Scientist: The target is a Rieske domain-containing protein from Flavobacteriales.

Target sequence: MFLHNFQLFNGSIKKRGSLFTRKIKWYRIGAKSDLLVEIPPNKPKAYSIAGKNIILCKTEDGELTALIDKCPHQGKRLSDGWCEENKVVCPYHRYSFDLKTGLGSGTGIDVFPLSEREDGLYVGINRWVWF

Starting minibinder: NLEQKMEELMERLRQEFEEFVSENTKIEVYYEEGVLFVALLLNSPDNDGKILSSDEYLFAIPEEEVEKFKVEELVKEMVELVEEAIEEHEREQQ

The two are predicted to dock like this:
């Protein structure tokens, strides 16, 4: 499997000399088939990966998405909420965020890329590049 | 001209990168929408050879920069960055 696409990626790009550089660290979460069984269609599931709390959520068509487990309104855990209409909903103020874009309720939350490989599903975390 | 320069740069980078490829190191050079990309994937296996994590580096040279600099200068910069990324990755494995 080769790397594809210089997708929209604005916060972690650095310039050194003539070159622009981005780094993503990929962490294996588990077998996709296991994760699809573990994650109910209406409930975000929390994971702690690389010191970050993230949620995995299932879209209405059964695909997995990864988002930060933190509502921007007072930092409550989105894992305490639910999923509906392709959004995760925070139970404390009912703010909601699109599962694919992270946008909603007049703001946005971090969304993390997922990559399926032969040996499992990986979540990508942007990292600063120190050169 | 720029097209010839771009082709020369990509060929030179592929030649330089042949020695870096291994079981746990993949590298690809490609051009897309006015930008030359080098994608570097560095796997982190456990003691049993299972991959737990990977570092992915994407290096980009817009064609405007390719136009400004000599191919040799760009090759040197890119190789240095790739070597630094590999060294950083190796340090993190310890």
């Amino acid at each position: 499997m080769f790397l594809h696409n210089f997708q929209l990626f604005n916060g972690s790009i650095k310039k050194r000399g003539s070159l622009f550089t981005r780094k993503i660290k990929w962490y294996r979460i588990g077998a996709k088939s296991d994760l699809l069984v573990e994650i109910p269609p209406n409930k975000p599931k929390a994971y702690s990966i690389a010191g970050k709390n993230i949620i995995l959520c299932k879209t209405e068509d059964g695909e997995l998405t990864a988002l930060i487990d933190k509502c921007p309104h007072q930092g409550k855990r989105l894992s305490d909420g639910w999923c509906e209409e392709n959004k995760v909903v925070c139970p404390y103020h009912r703010y909601s965020f699109d599962l694919k874009t992270g946008l909603g309720s007049g703001t946005g939350i971090d969304v993390f890329p997922l990559s399926e490989r032969e040996d499992g599903l990986y979540v990508g975390i942007n990292r600063w590049v120190w050169f | 001209n720029l097209e010839q320069k771009m082709e020369e740069l990509m060929e030179r980078l592929r030649q330089e990168f042949e020695e870096f490829v291994s079981e746990n190191t993949k590298i690809e050079v490609y051009y897309e929408e006015g930008v030359l990309f080098v994608a570097l994937l560095l796997n982190s296996p456990d003691n049993d050879g299972k991959i737990l994590s990977s570092d992915e580096y994407l290096f980009a040279i817009p064609e405007e920069e390719v136009e400004k600099f000599k191919v040799e200068e760009l090759v040197k910069e890119m190789v240095e960055l790739v070597e630094e990324a590999i060294e950083e990755h190796e340090r993190e494995q310890q």

All structures and binding outcomes here are computed, not measured.

What does the binder mutation E56A do? This strand glutamate touches target L3, pairs backbones with I24 and hydrogen-bonds to W26.

Colleague: Predicted binding is far weaker, and no reliable pose emerges. Alanine loses the reach and the hydrogen-bonding group, which probably help anchor the strand. The starting design remains the reference.

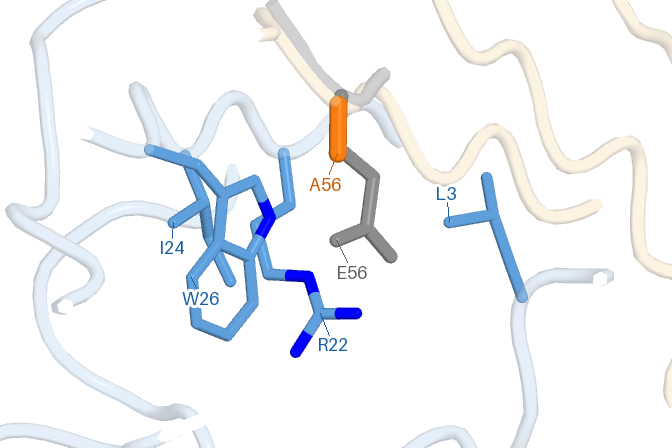
E56A overlaid on the earlier pose by target L3, I24 and W26, with the old side chain gray, the new orange and target residues blue. The close-ups each come from a single predicted structure, whose polar contacts are dashed; the discussion ignores those that don't recur across predictions.

Scientist: What about S53I, where the serine rests against target Y27?

Colleague: It is expected to hurt. Isoleucine touches target K25 as well as Y27, but its bulk may fit poorly between them.

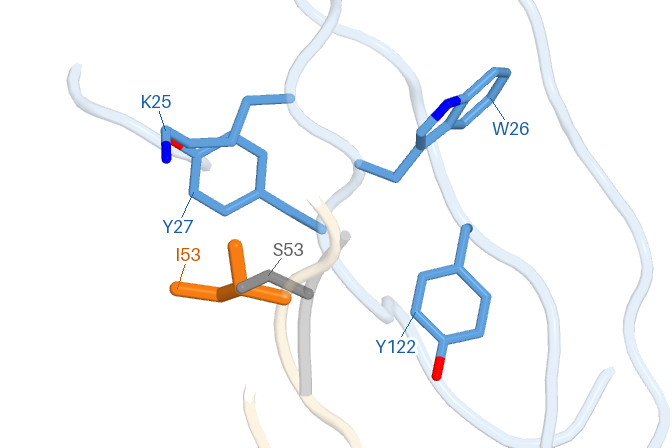
S53I with target K25 and Y27.

Scientist: And Y30F? The tyrosine only grazes target L3 and H4.

Colleague: The prediction hardly moves. Phenylalanine makes no lasting contact, and binder L58 slips off target R22. The hydroxyl seems dispensable in this design.

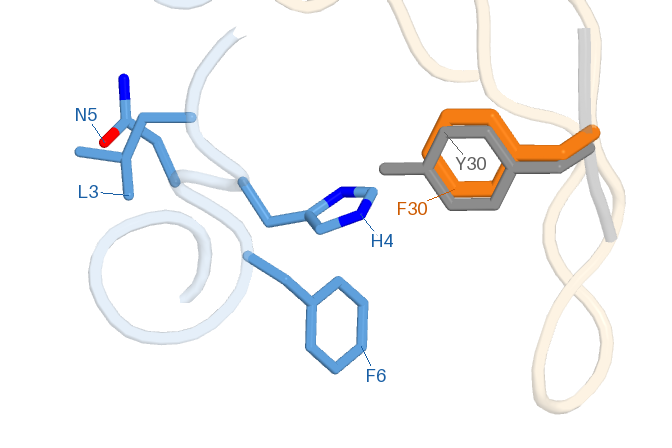
Y30F near target L3 and H4.

Scientist: Next is D55N/Y57V. The aspartate touches target K23 and forms a salt bridge with K25, while the tyrosine hydrogen-bonds to K23 and lies against F131.

Colleague: Predicted binding is about level. N55 only brushes the target, and V57 still touches K23. New contacts elsewhere, including binder F59 with target L19, may offset the losses. We keep the reference.

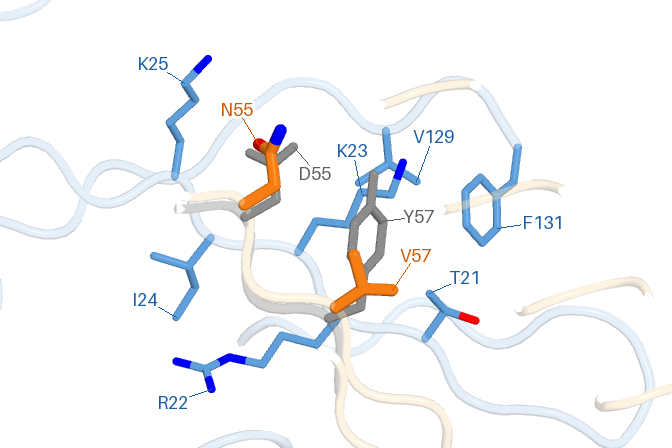
D55N/Y57V with target K23, K25 and F131.

Scientist: How does E32D fare? That glutamate has no regular partner on the target.

Colleague: It comes out roughly even in the prediction. Aspartate finds no partner either, so side-chain length probably matters little here.

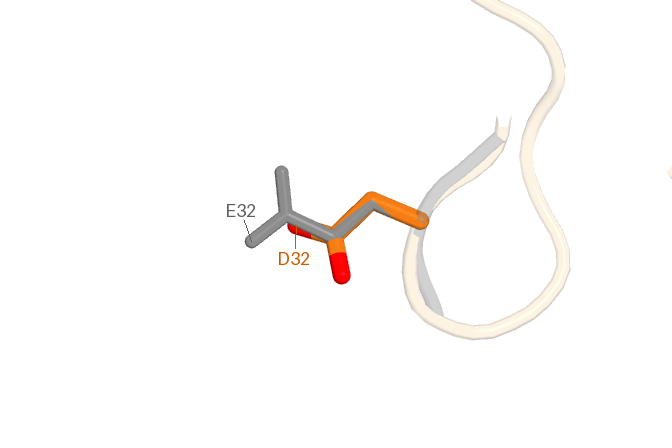
E32D, with the old binder overlaid on the new pose and no target residue close enough to draw.

Scientist: And E32N/F37Y, which also replaces a phenylalanine lying against target F6?

Colleague: The model sees little difference. Neither new residue holds a contact, the pose shifts, and binder Y57 loses its hydrogen bond to target K23. The contact with F6 appears not to be essential.

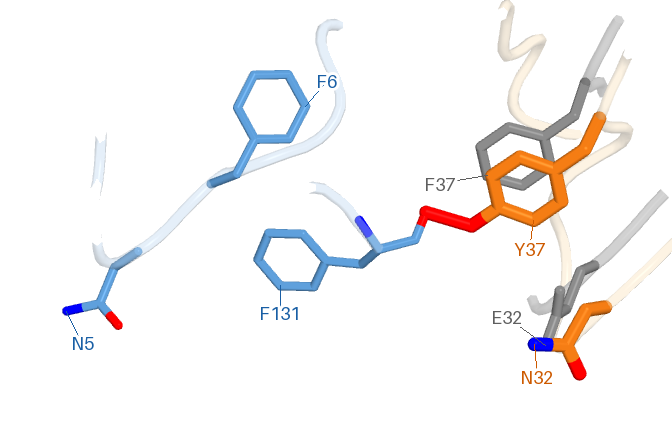
E32N/F37Y near target N5 and F6.

Scientist: What happens with S54I? The serine pairs backbones with target W26 and hydrogen-bonds to R117.

Colleague: It is predicted to boost binding and becomes the reference. Isoleucine keeps the backbone pairing and settles against target R117 and Y122. Covering the aromatic ring and arginine's hydrocarbon stem is probably worth more than serine's hydrogen bond.

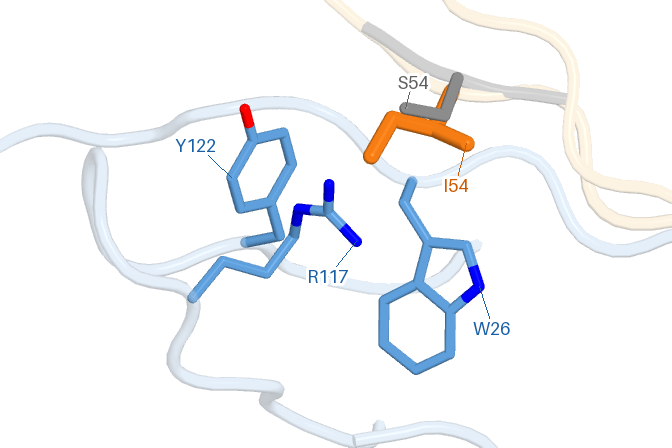
S54I with target W26, R117 and Y122.

Scientist: Then comes F37E/Y57R. The old rings touch target F6 and, for the tyrosine, K23 and F131.

Colleague: That design is much less likely to bind, by the model. E37 merely skims target H4 and N5, and R57 puts a positive charge beside K23. Earlier changes at both positions were tolerated, so the new charges are plausible causes, though their effects can't be separated.

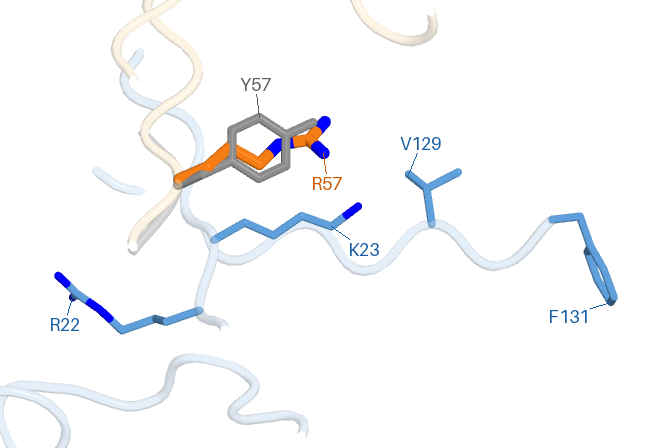
Y57R with target K23 and F131.

Scientist: What about E32A/V35T? In the reference, the glutamate grazes target H4 and the valine touches F6.

Colleague: Predicted binding is essentially unchanged. Neither replacement stays in contact, again suggesting that this edge of the interface contributes little.

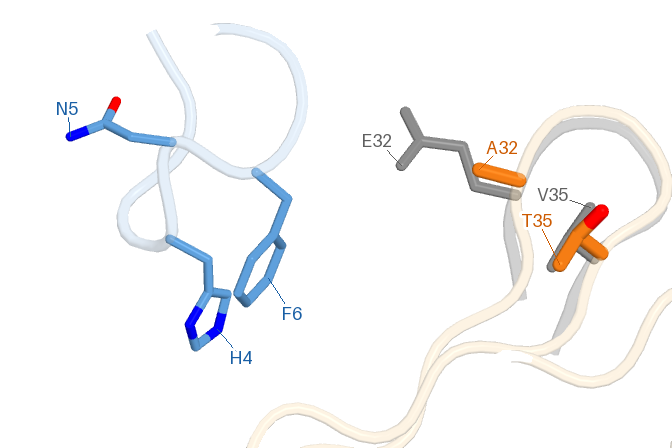
E32A/V35T near target H4 and F6.

Scientist: And E28T/M78F? The glutamate now has no stable contact, and the methionine, in a helix, rests on target L19.

Colleague: The pair comes out ahead in the prediction and joins the reference. T28 makes no lasting contact, F78 stays on L19, and binder E77 gains a hydrogen bond to target S18. A rigid ring might cradle the leucine better, but neither mutation can be credited alone.

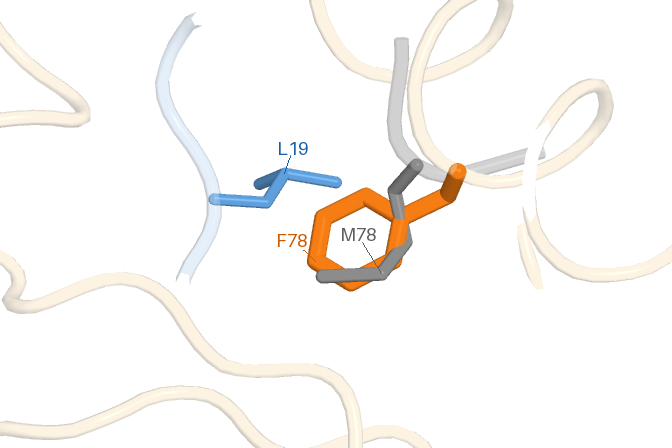
M78F with target L19.

Scientist: Does E33T matter? This loop glutamate just brushes target M1 and H4.

Colleague: Not appreciably, by the model. Threonine loses those faint contacts, which probably added little, and binder L81 and E84 lose touch with target F131. It isn't kept.

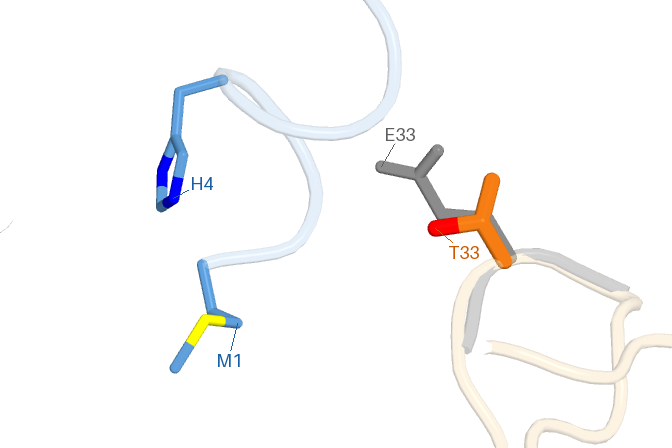
E33T near target M1 and H4.

Scientist: What of A60S? The alanine touches target F6 and pairs backbones with F20.

Colleague: Predicted binding is stronger, so the reference takes it up. Serine preserves the backbone pairing, drops the F6 contact and adds no new one. The contacts don't explain this gain.

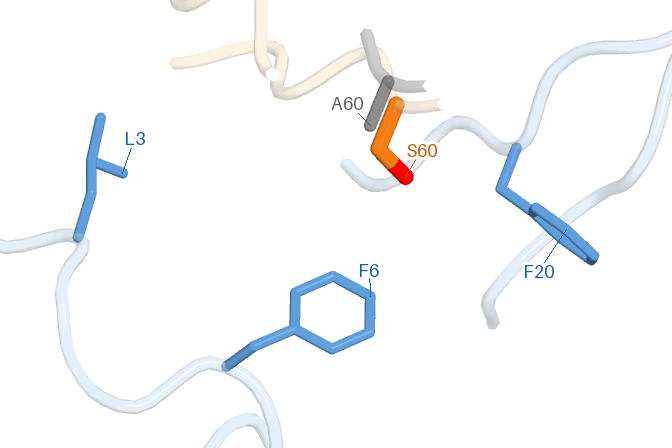
A60S with target F6 and F20.

Scientist: Next, E77R. The glutamate hydrogen-bonds to both the backbone and side chain of target S18, and touches L19.

Colleague: It is predicted to diminish binding sharply. Arginine loses both bonds and only grazes L19. A carboxylate can accept hydrogen bonds from this loop, whereas arginine's side chain is a donor, which likely explains the drop.

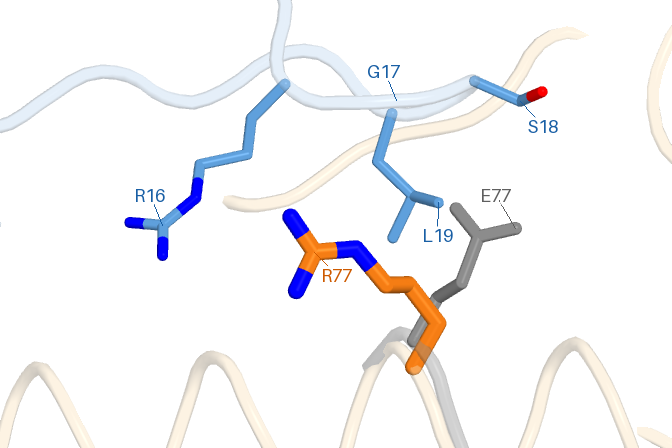
E77R with target R16, S18 and L19.

Scientist: And E88F? That glutamate forms a salt bridge with target K23, hydrogen-bonds to the W130 backbone and touches F131.

Colleague: The variant falls behind in the prediction. Phenylalanine hardly reaches K23, and binder E92 also loses its salt bridges to target K23 and K25. These lysines seem to favor acidic partners on the helix.

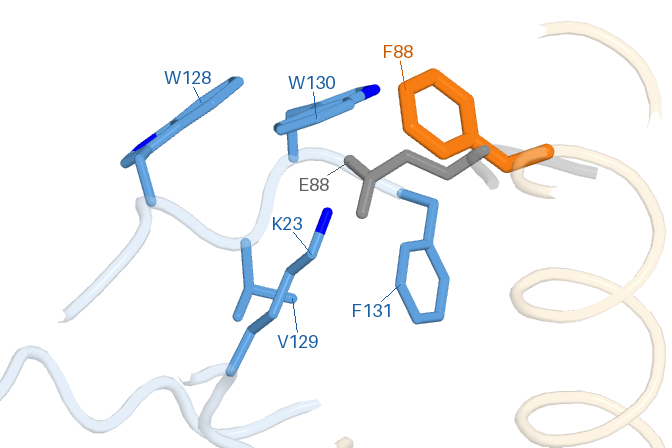
E88F with target K23, W130 and F131.

Scientist: How about S53A/F59H, whose original residues lie against target Y27 and T21, respectively?

Colleague: Together they are expected to hurt badly. H59 adds a hydrogen bond to T21, but A53 leaves Y27, the pose shifts, and binder Y57 loses its bond to target K23. Either mutation could be disturbing the strand's alignment.

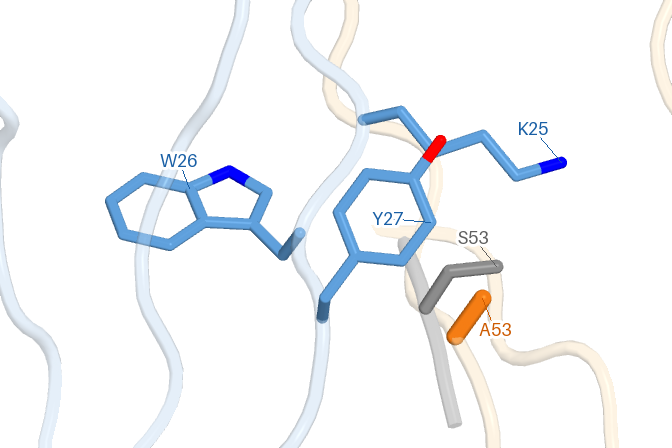
S53A with target K25, W26 and Y27.

Scientist: And I54L/F69Y? The isoleucine pairs backbones with target W26 and touches R117 and Y122, while the phenylalanine rests against S18.

Colleague: Predicted binding is much weaker. Leucine keeps those contacts and adds packing on W26, and Y69 hydrogen-bonds to S18, though binder I51 leaves target Y122. The contacts give no clear explanation. Isoleucine's branching near the backbone may suit a strand better, but Y69 could equally be responsible.

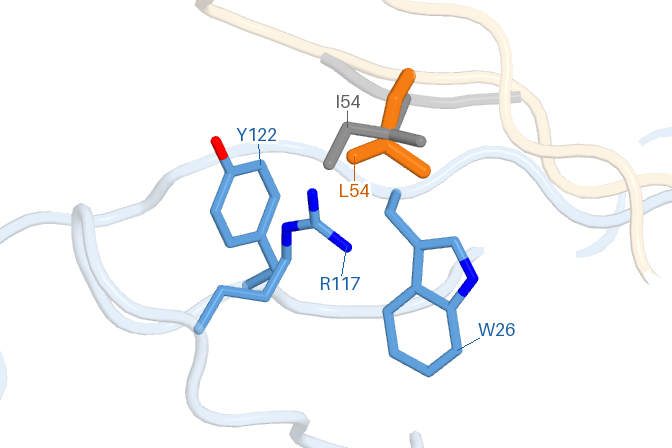
I54L with target W26, R117 and Y122.

Scientist: What does I61M/L81I do? Both residues touch target L19, and the leucine also meets R16 and F131.

Colleague: The model finds binding far less likely and can't place the binder with confidence. Both replacements are hydrophobic, so shape may be what matters around L19, although we can't tell which position is more sensitive.

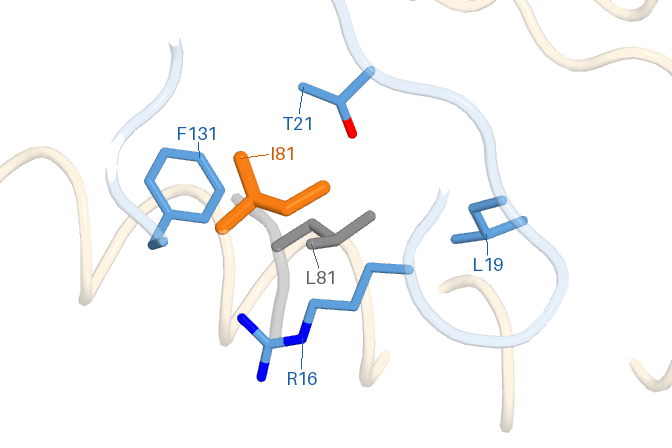
L81I overlaid on the earlier pose by target R16, L19 and F131.

Scientist: And S53F, putting a ring where serine touches target Y27?

Colleague: It is expected to hurt. Phenylalanine contacts target K25 and Y27, but binder L52 loses its backbone bond to target R28. As with isoleucine, extra bulk may interfere with how the strands lie together.

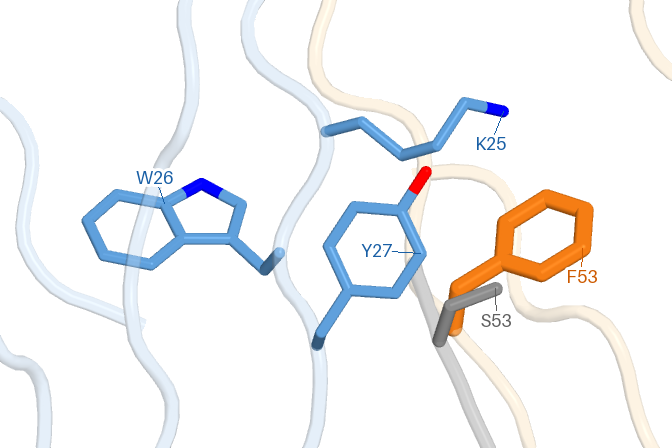
S53F with target K25 and Y27.

Scientist: What about E56F/S60T? The glutamate touches target L3 and I24 and hydrogen-bonds to W26, and the two residues pair backbones with I24 and F20, respectively.

Colleague: The pair comes out far behind in the prediction, with no trustworthy pose. Like alanine, phenylalanine can't accept the hydrogen bond from W26, which may be the shared cause, though T60 could contribute.

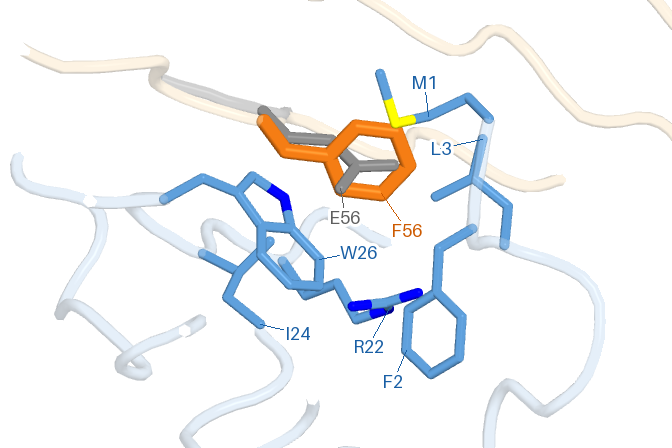
E56F overlaid on the earlier pose by target L3, I24 and W26.

Scientist: Which design is best overall?

Colleague: The one carrying E28T/S54I/A60S/M78F. Its predicted binding is far stronger than the starting design's, and its modelled interface is confident.

Its sequence: NLEQKMEELMERLRQEFEEFVSENTKITVYYEEGVLFVALLLNSPDNDGKILSIDEYLFSIPEEEVEKFKVEELVKEFVELVEEAIEEHEREQQ

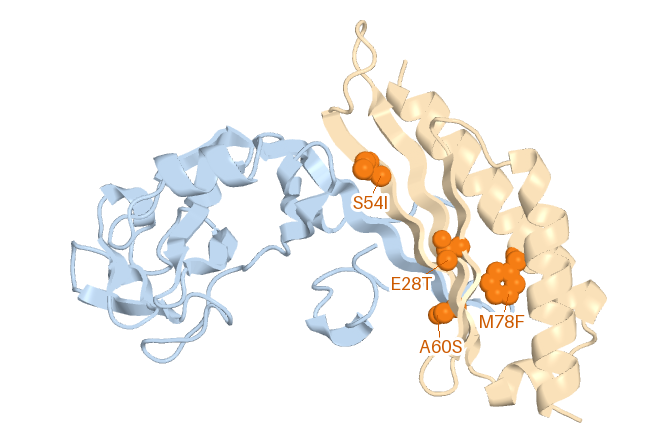
The final complex, with the target pale blue, the binder pale orange and the changed side chains as orange spheres.

Scientist: So what does this target want from a binder?

Colleague: The predictions favor a strand whose even positions from 52 to 60 pair backbones with target R28, W26, I24, R22 and F20. Along that strand, they favor serine at 53, isoleucine at 54 against target R117 and Y122, glutamate at 56 bonding to W26, and serine at 60.

Around target L19, they favor hydrophobic I61, F78 and L81, with F78 supported only alongside T28. The helix also does best with acids, E77 facing target S18 and E88 facing K23. Binder positions 30, 32, 33 and 35 tolerate the changes tried.

The predictions argue against bulk at 53, nonpolar residues at 56 or 88, and arginine at 77 or probably 57. An added contact alone is no assurance of stronger predicted binding.